Researcher: The target is a DUF5655 domain-containing protein from the Terrabacteria group, possibly just one domain of it: MDEKTIFFEKMTEMTGKKEPEIRKIYLDSKLEKHSDIRTLFMNQLGLSYGYANTLAHYMMKTDGVSLAEGKTMNQVLDEIYSGEKMKFRVIHDTIMKEIEKFGGFEIVPKKGYVSLKQKRQFAMIGPKTNSRMEIGINIKKSIQNPQFEEQPKGSMCQYLVKISQISELNNDVFKYLKEAYEESK

The starting binder is a nanobody, numbered sequentially along its chain: QVQLQESGGGLVQAGDSLRLSCTTSGSGYIVGQGGWFRQAPGEEREFGASITSRGRTNYADSVKGRFTISRDNAKNTVYLQMNSLKAEDTAVYYCAALAYPRSNFYYISLYWGQGTQVTVSS

Computed backbone of the complex, before any changes:
């Protein structure tokens, strides 16, 4: 177990609250200064100065790093999904929410799409035209489903799926994305 | 909860101008890309104009040179200046905004206004 996991197990023992509950208290407070957040935790969770100080550090460090990274990615995606393509942003985010359930991976922005990778790329996602998105799938096995358009040898992916509306995201799409994810480890 | 408040629609003559405003409200939200779409009776909603959080603009061919989109990030407001209006511009104009919680910027959503009628008489 890493230091963060050990620390939050201790916080649950001491406070009866799990990390998500503590994070809610922090976020609802809208406090920005470390000393104010520490005082909040001392008062509301009954923590000593040392534990409250460390807890405030974890809340602010995670929040600050995640916020900066998320704001940058949202600005990049704004540019990729600009103009008429703006309407596809919800479909993009729906796809990403499902892929995130597979585990960890890197998101590499490109011109007009994002590349998803572990050791190698397993998917490409972006707005291809003003009327559709495309999902590229990097998978070694043959797919016997006409929704999956096999690409020429040497292409950046083996299969493309064309998406113009959210109802076209079905179980097979995520099944093969999961298999591509597992192959890319 | 994010809410979009539109204003500025109405009845005008061909050649006139109108300025639409769309203010996005929602404590604890950050507004990204904003835009205006429009829908004439019996037609699908079509893209009009958009502006990214960094100010890059996009326009449908049918409105280029006549419409100008702008934004005031401090007020979370997007404006659409519509000049040289034509009868073909008659539609319900919907503002759109991408927004996400400050506390969880990975959960972006697209929000729509209720629409404002623009009618251009010949």

Where does it sit?

Modeller: On a mostly helical stretch of the target, from about Asn74 to Lys97. CDR1 and CDR2 meet the target's acidic Asp78 and Glu79 and its loop from Tyr81 to Gly83, while CDR3 reaches Asn74, Met86, Arg89 and Asp93. All structures and binding effects here are computed estimates, with no experimental test behind them.

Researcher: Each step is compared with the incumbent, the best design so far. What does R54G do in CDR2?

Modeller: It ranks about the same, so the starting design stays. Arginine rests against the target's Gln75, whereas glycine only grazes Glu79. That side chain seems dispensable.

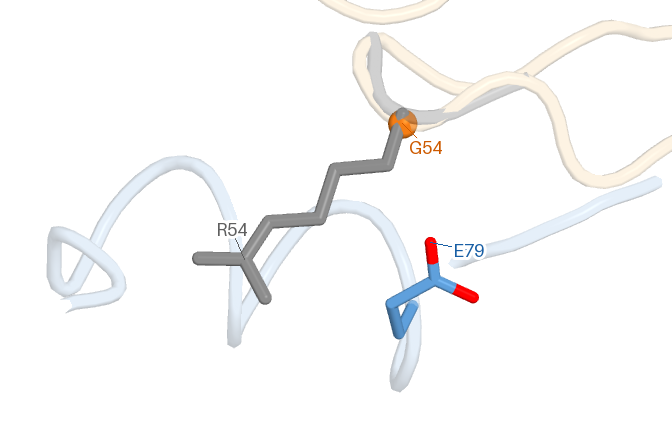
R54G near target Glu79, with the old side chain gray, the new one orange and target residues blue. Only one of the repeated predictions is pictured each time, with dashes for its possible hydrogen bonds; the text goes by what most predictions agree on, which may be fewer bonds.

Researcher: And G32E/S53D/Y107W, one substitution in each CDR?

Modeller: Far worse, and it is dropped. The variant has no reliable placement. In the incumbent, binder Gly32 and Ser53 both adjoin the target's Asp78, so two new acids may be repelled there. Tryptophan also replaces a tyrosine lying against target Lys97, so the blame can't be assigned.

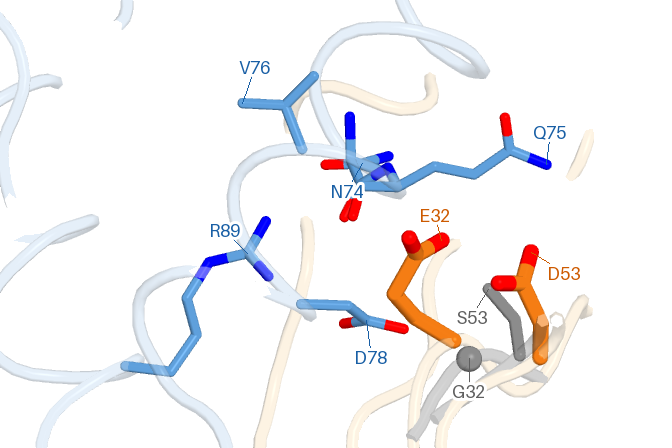
G32E/S53D overlaid on the earlier pose, near target Asn74, Asp78 and Arg89.

Researcher: What about I108A in CDR3?

Modeller: Predicted affinity is higher, making this the incumbent. Isoleucine leans on the target's Arg89 and Asp93; alanine keeps the first contact and hydrogen-bonds to Asp93 through its backbone. A smaller side chain probably lets the main chain approach, outweighing two hydrogen bonds lost at target Asp78.

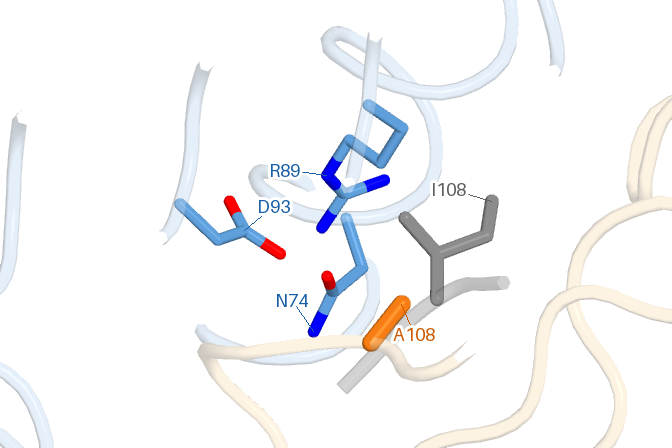
I108A beside target Arg89 and Asp93.

Researcher: What does G32E do alone?

Modeller: It ranks worse and is set aside. Glycine only brushes the target's Asp78, but glutamate brings a negative charge close to it, which suggests repulsion.

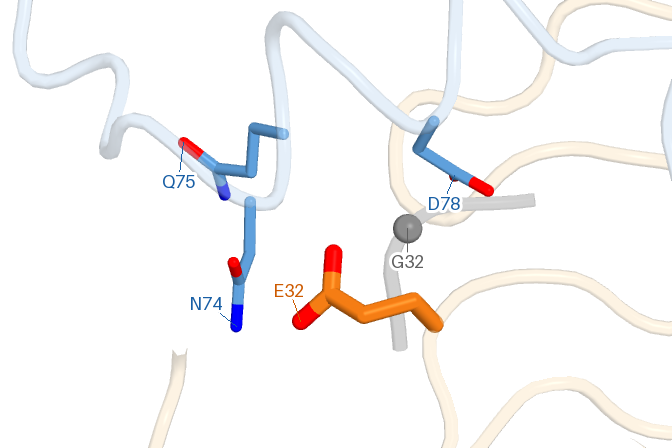
G32E with target Asn74, Gln75 and Asp78.

Researcher: How does L98F fare in CDR3?

Modeller: It ranks level with the incumbent, so leucine stays. Both side chains touch the target's Met86 and Arg89, and the ring also reaches Asp78 and Tyr81. Binder Ala108 loses its contact with target Arg89, though, and the broader coverage brings no net benefit.

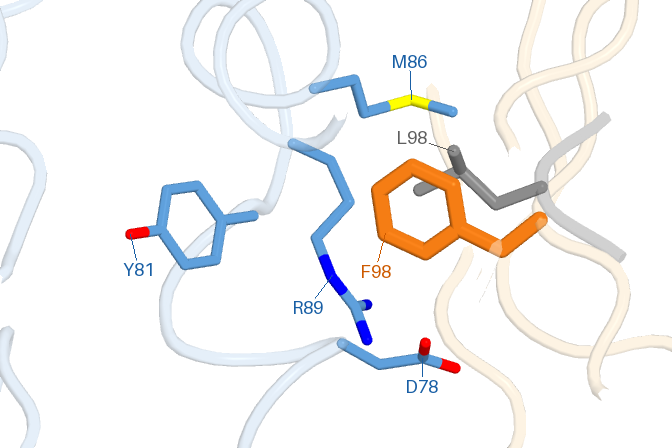
L98F among target Asp78, Tyr81, Met86 and Arg89.

Researcher: And Y106R, also in CDR3?

Modeller: Predicted affinity is essentially unchanged, and tyrosine is kept. Its ring lies against the target's Tyr49, Gly50, Met73 and Ile107, and its backbone bonds to Arg89. Arginine trades these for a salt bridge with target Glu100, apparently an even exchange.

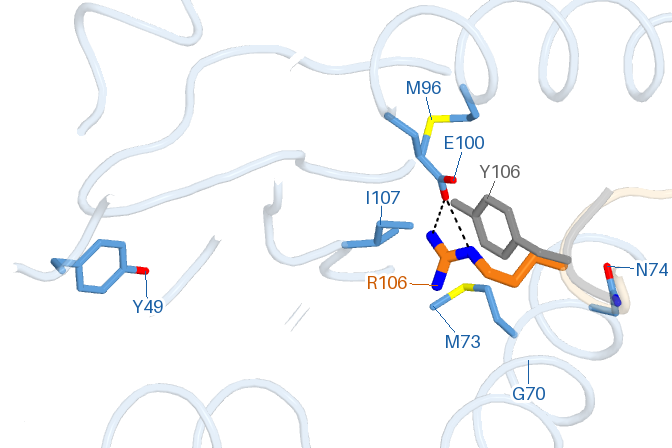
Y106R with target Tyr49, Met73, Glu100 and Ile107.

Researcher: What happens with R54K?

Modeller: The ranking holds steady, so nothing is carried forward. Lysine keeps the charge and the contact with target Gln75 but loses arginine's hydrogen bond to it. As with glycine, the position looks tolerant.

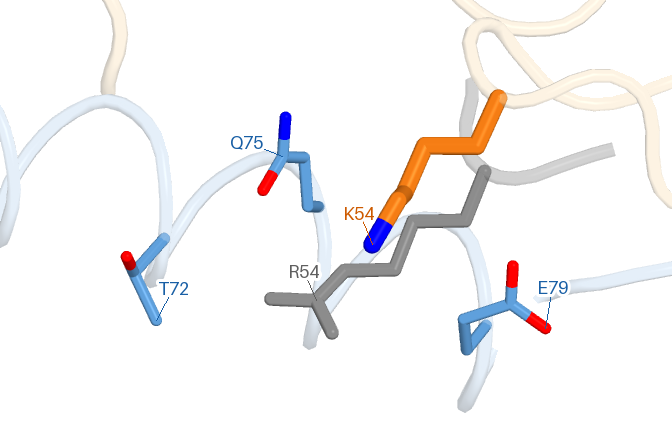
R54K near target Thr72, Gln75 and Glu79.

Researcher: And S50T in CDR2?

Modeller: It ranks alongside the incumbent, which stays. Either hydroxyl bonds to the backbone of target Gly83. Threonine's methyl adds contact with that glycine, to no evident advantage.

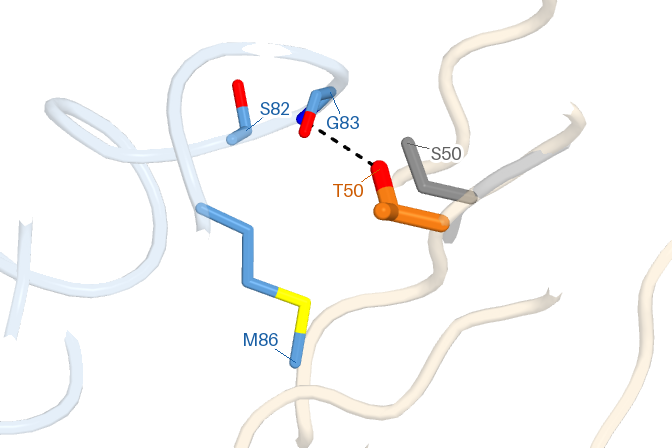
S50T beside target Ser82, Gly83 and Met86.

Researcher: What about T52K/L98K/S103G?

Modeller: Predicted affinity is far lower, and the set is discarded. No trustworthy pose emerges. Binder Thr52 normally hydrogen-bonds to target Glu79, Leu98 covers target Met86 and Arg89, and Ser103 makes only glancing contact. Lysine beside that methionine and positive arginine is a plausible problem, but it isn't tested alone.

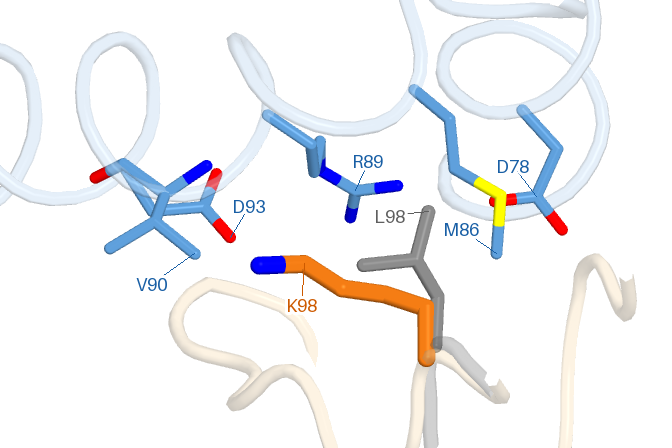
L98K overlaid on the earlier pose, near target Met86, Arg89 and Asp93.

Researcher: And G35W/R54Q/A108L?

Modeller: This ranks far worse, with its placement uncertain, and is not kept. Tryptophan may find no room where glycine skims the target's Met86, and leucine could disturb alanine's backbone bond to target Asp93. Given the other results at binder position 54, glutamine is a less likely culprit.

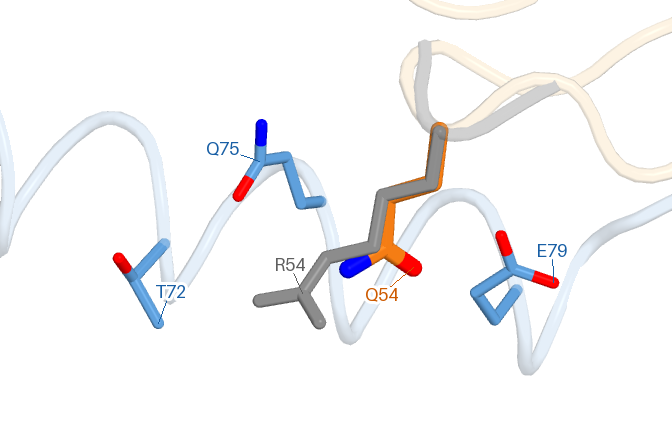
R54Q overlaid on the earlier pose, near target Gln75 and Glu79.

Researcher: How about Q33F/A108H/L110Y?

Modeller: The incumbent stays, as this ranks far worse and has no dependable pose. In CDR1, Gln33 bonds to the target backbone at Asp78, Tyr81 and Gly83, which a phenylalanine side chain cannot do. The other substitutions add bulk near target Asp93 and Val90, so any of the three could contribute.

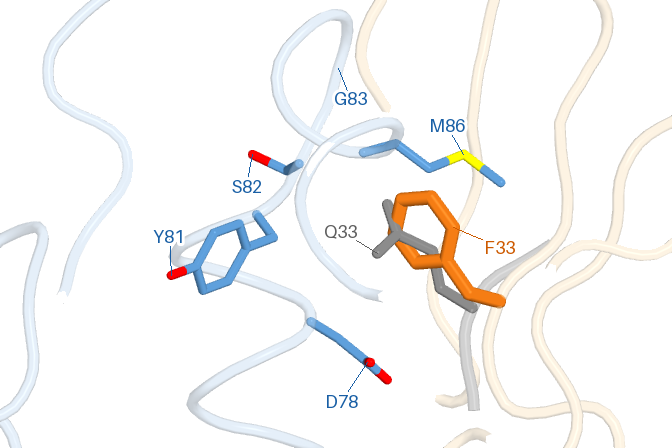
Q33F with target Asp78, Tyr81, Gly83 and Met86.

Researcher: What does L110V do in CDR3?

Modeller: Predicted affinity is far lower, so leucine remains. It only skirts the target's Met86, Lys87 and Val90, while valine sits against Val90. These contacts don't explain so large a drop.

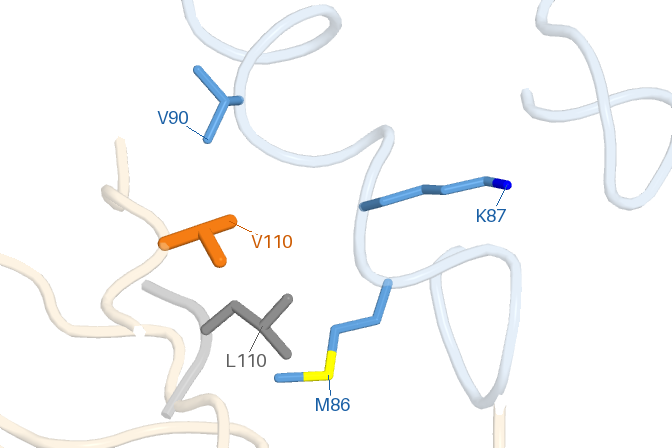
L110V near target Met86, Lys87 and Val90.

Researcher: And F105L in the same loop?

Modeller: There is no real change in rank, and phenylalanine is retained. The pose shifts, yet both residues bond to target Asn74 through their backbone, which needs no particular side chain.

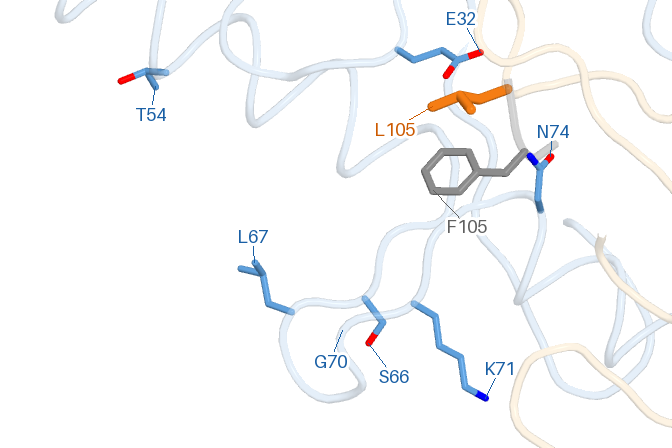
F105L with target Leu67, Gly70 and Asn74.

Researcher: What about Y100W, also in CDR3?

Modeller: It ranks better and becomes the incumbent, keeping I108A. Both rings rest on the target's Asn74, and tryptophan may cover it more fully. Binder Gln33 and Ser53 also gain backbone hydrogen bonds to target Asp78, although the Gln33 bond appears in several neutral steps too.

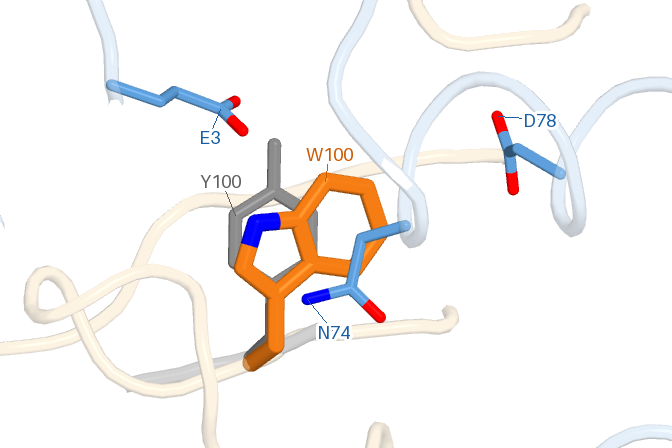
Y100W near target Asn74 and Asp78, with the old binder overlaid on the new pose.

Researcher: How does Q33L/T52L/N104Q compare?

Modeller: It ranks far worse and is dropped. The leucines still touch the target, but cannot make glutamine's bonds to the target backbone or threonine's to Glu79. The pose moves, and binder Arg56 loses its salt bridge to target Glu79. Neither residue at binder position 104 makes lasting contact, so the lost polar bonds are the likelier cause.

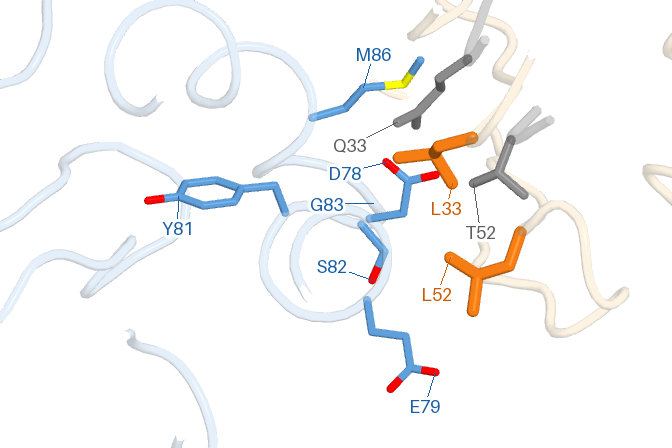
Q33L/T52L with target Asp78, Glu79, Tyr81 and Gly83.

Researcher: And R56G/S103G/Y107F?

Modeller: Predicted affinity is higher, and all three join the incumbent. Arginine's bonds to target Glu79 and Ser82 disappear, and neither glycine makes steady contact. Phenylalanine gives up tyrosine's hydrogen bond to target Glu100, stays against Lys97 and gains a backbone bond to Asp93. As the pose shifts, binder Phe105 meets target Met73, and binder Tyr106 meets target Leu77 and Asp93. CDR3 may be seating more snugly, but no single substitution can take the credit.

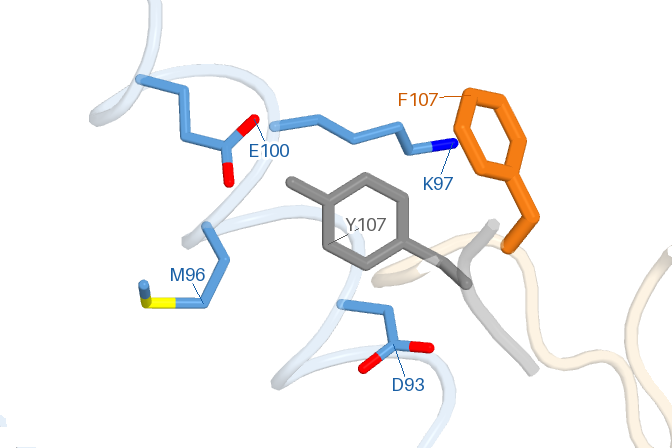
Y107F beside target Asp93, Met96, Lys97 and Glu100.

Researcher: What does F105Y do?

Modeller: It ranks about the same, so phenylalanine stays. Either ring lies against the target's Met73 and Asn74, and the hydroxyl adds no evident interaction.

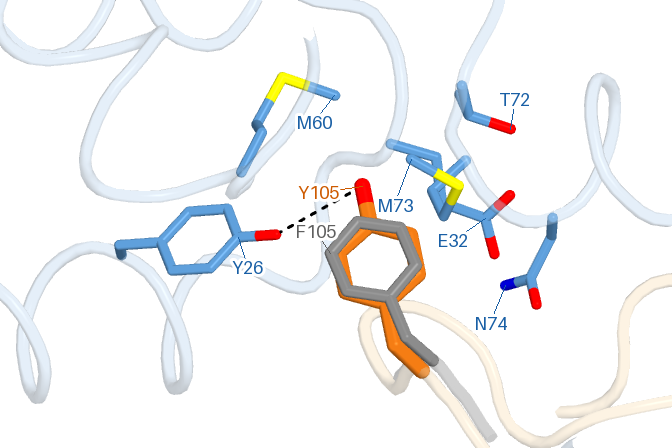
F105Y near target Met73 and Asn74, with the old binder overlaid on the new pose.

Researcher: Which design is best overall?

Modeller: The one with R56G/Y100W/S103G/Y107F/A at position 108, the last from I108A. It ranks far better than the start, and its interface is predicted with confidence: QVQLQESGGGLVQAGDSLRLSCTTSGSGYIVGQGGWFRQAPGEEREFGASITSRGGTNYADSVKGRFTISRDNAKNTVYLQMNSLKAEDTAVYYCAALAWPRGNFYFASLYWGQGTQVTVSS

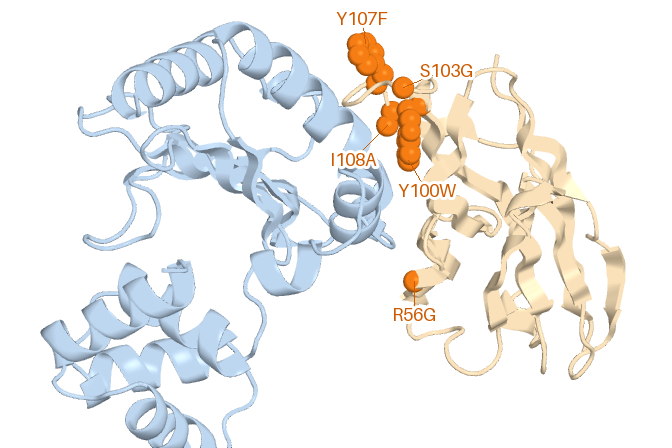
The final complex, with the target pale blue, the binder pale orange and the side chains that differ from the start as orange spheres.

Researcher: So what does this target want from a binder?

Modeller: At the target's Asp78 to Gly83, the predictions favor hydrogen bonding: glutamine at binder position 33 and small hydroxyl side chains at 50, 52 and 53, though only 50 is varied alone. Along the target's helices, they favor leucine or phenylalanine at binder position 98 over Met86 and Arg89, tryptophan at 100 against Asn74, and a small residue at 108, whose backbone can reach Asp93. Aromatic rings at binder positions 105 to 107 complete the surface, with some latitude at 105 and 106. Neither CDR2 arginine appears essential.

The predictions argue against an acid at binder position 32, beside target Asp78, and against shortening Leu110 to valine. With less certainty, since these come in combinations, they also disfavor hydrophobic replacements at 33 and 52, lysine at 98, and bulk at 35 or 108.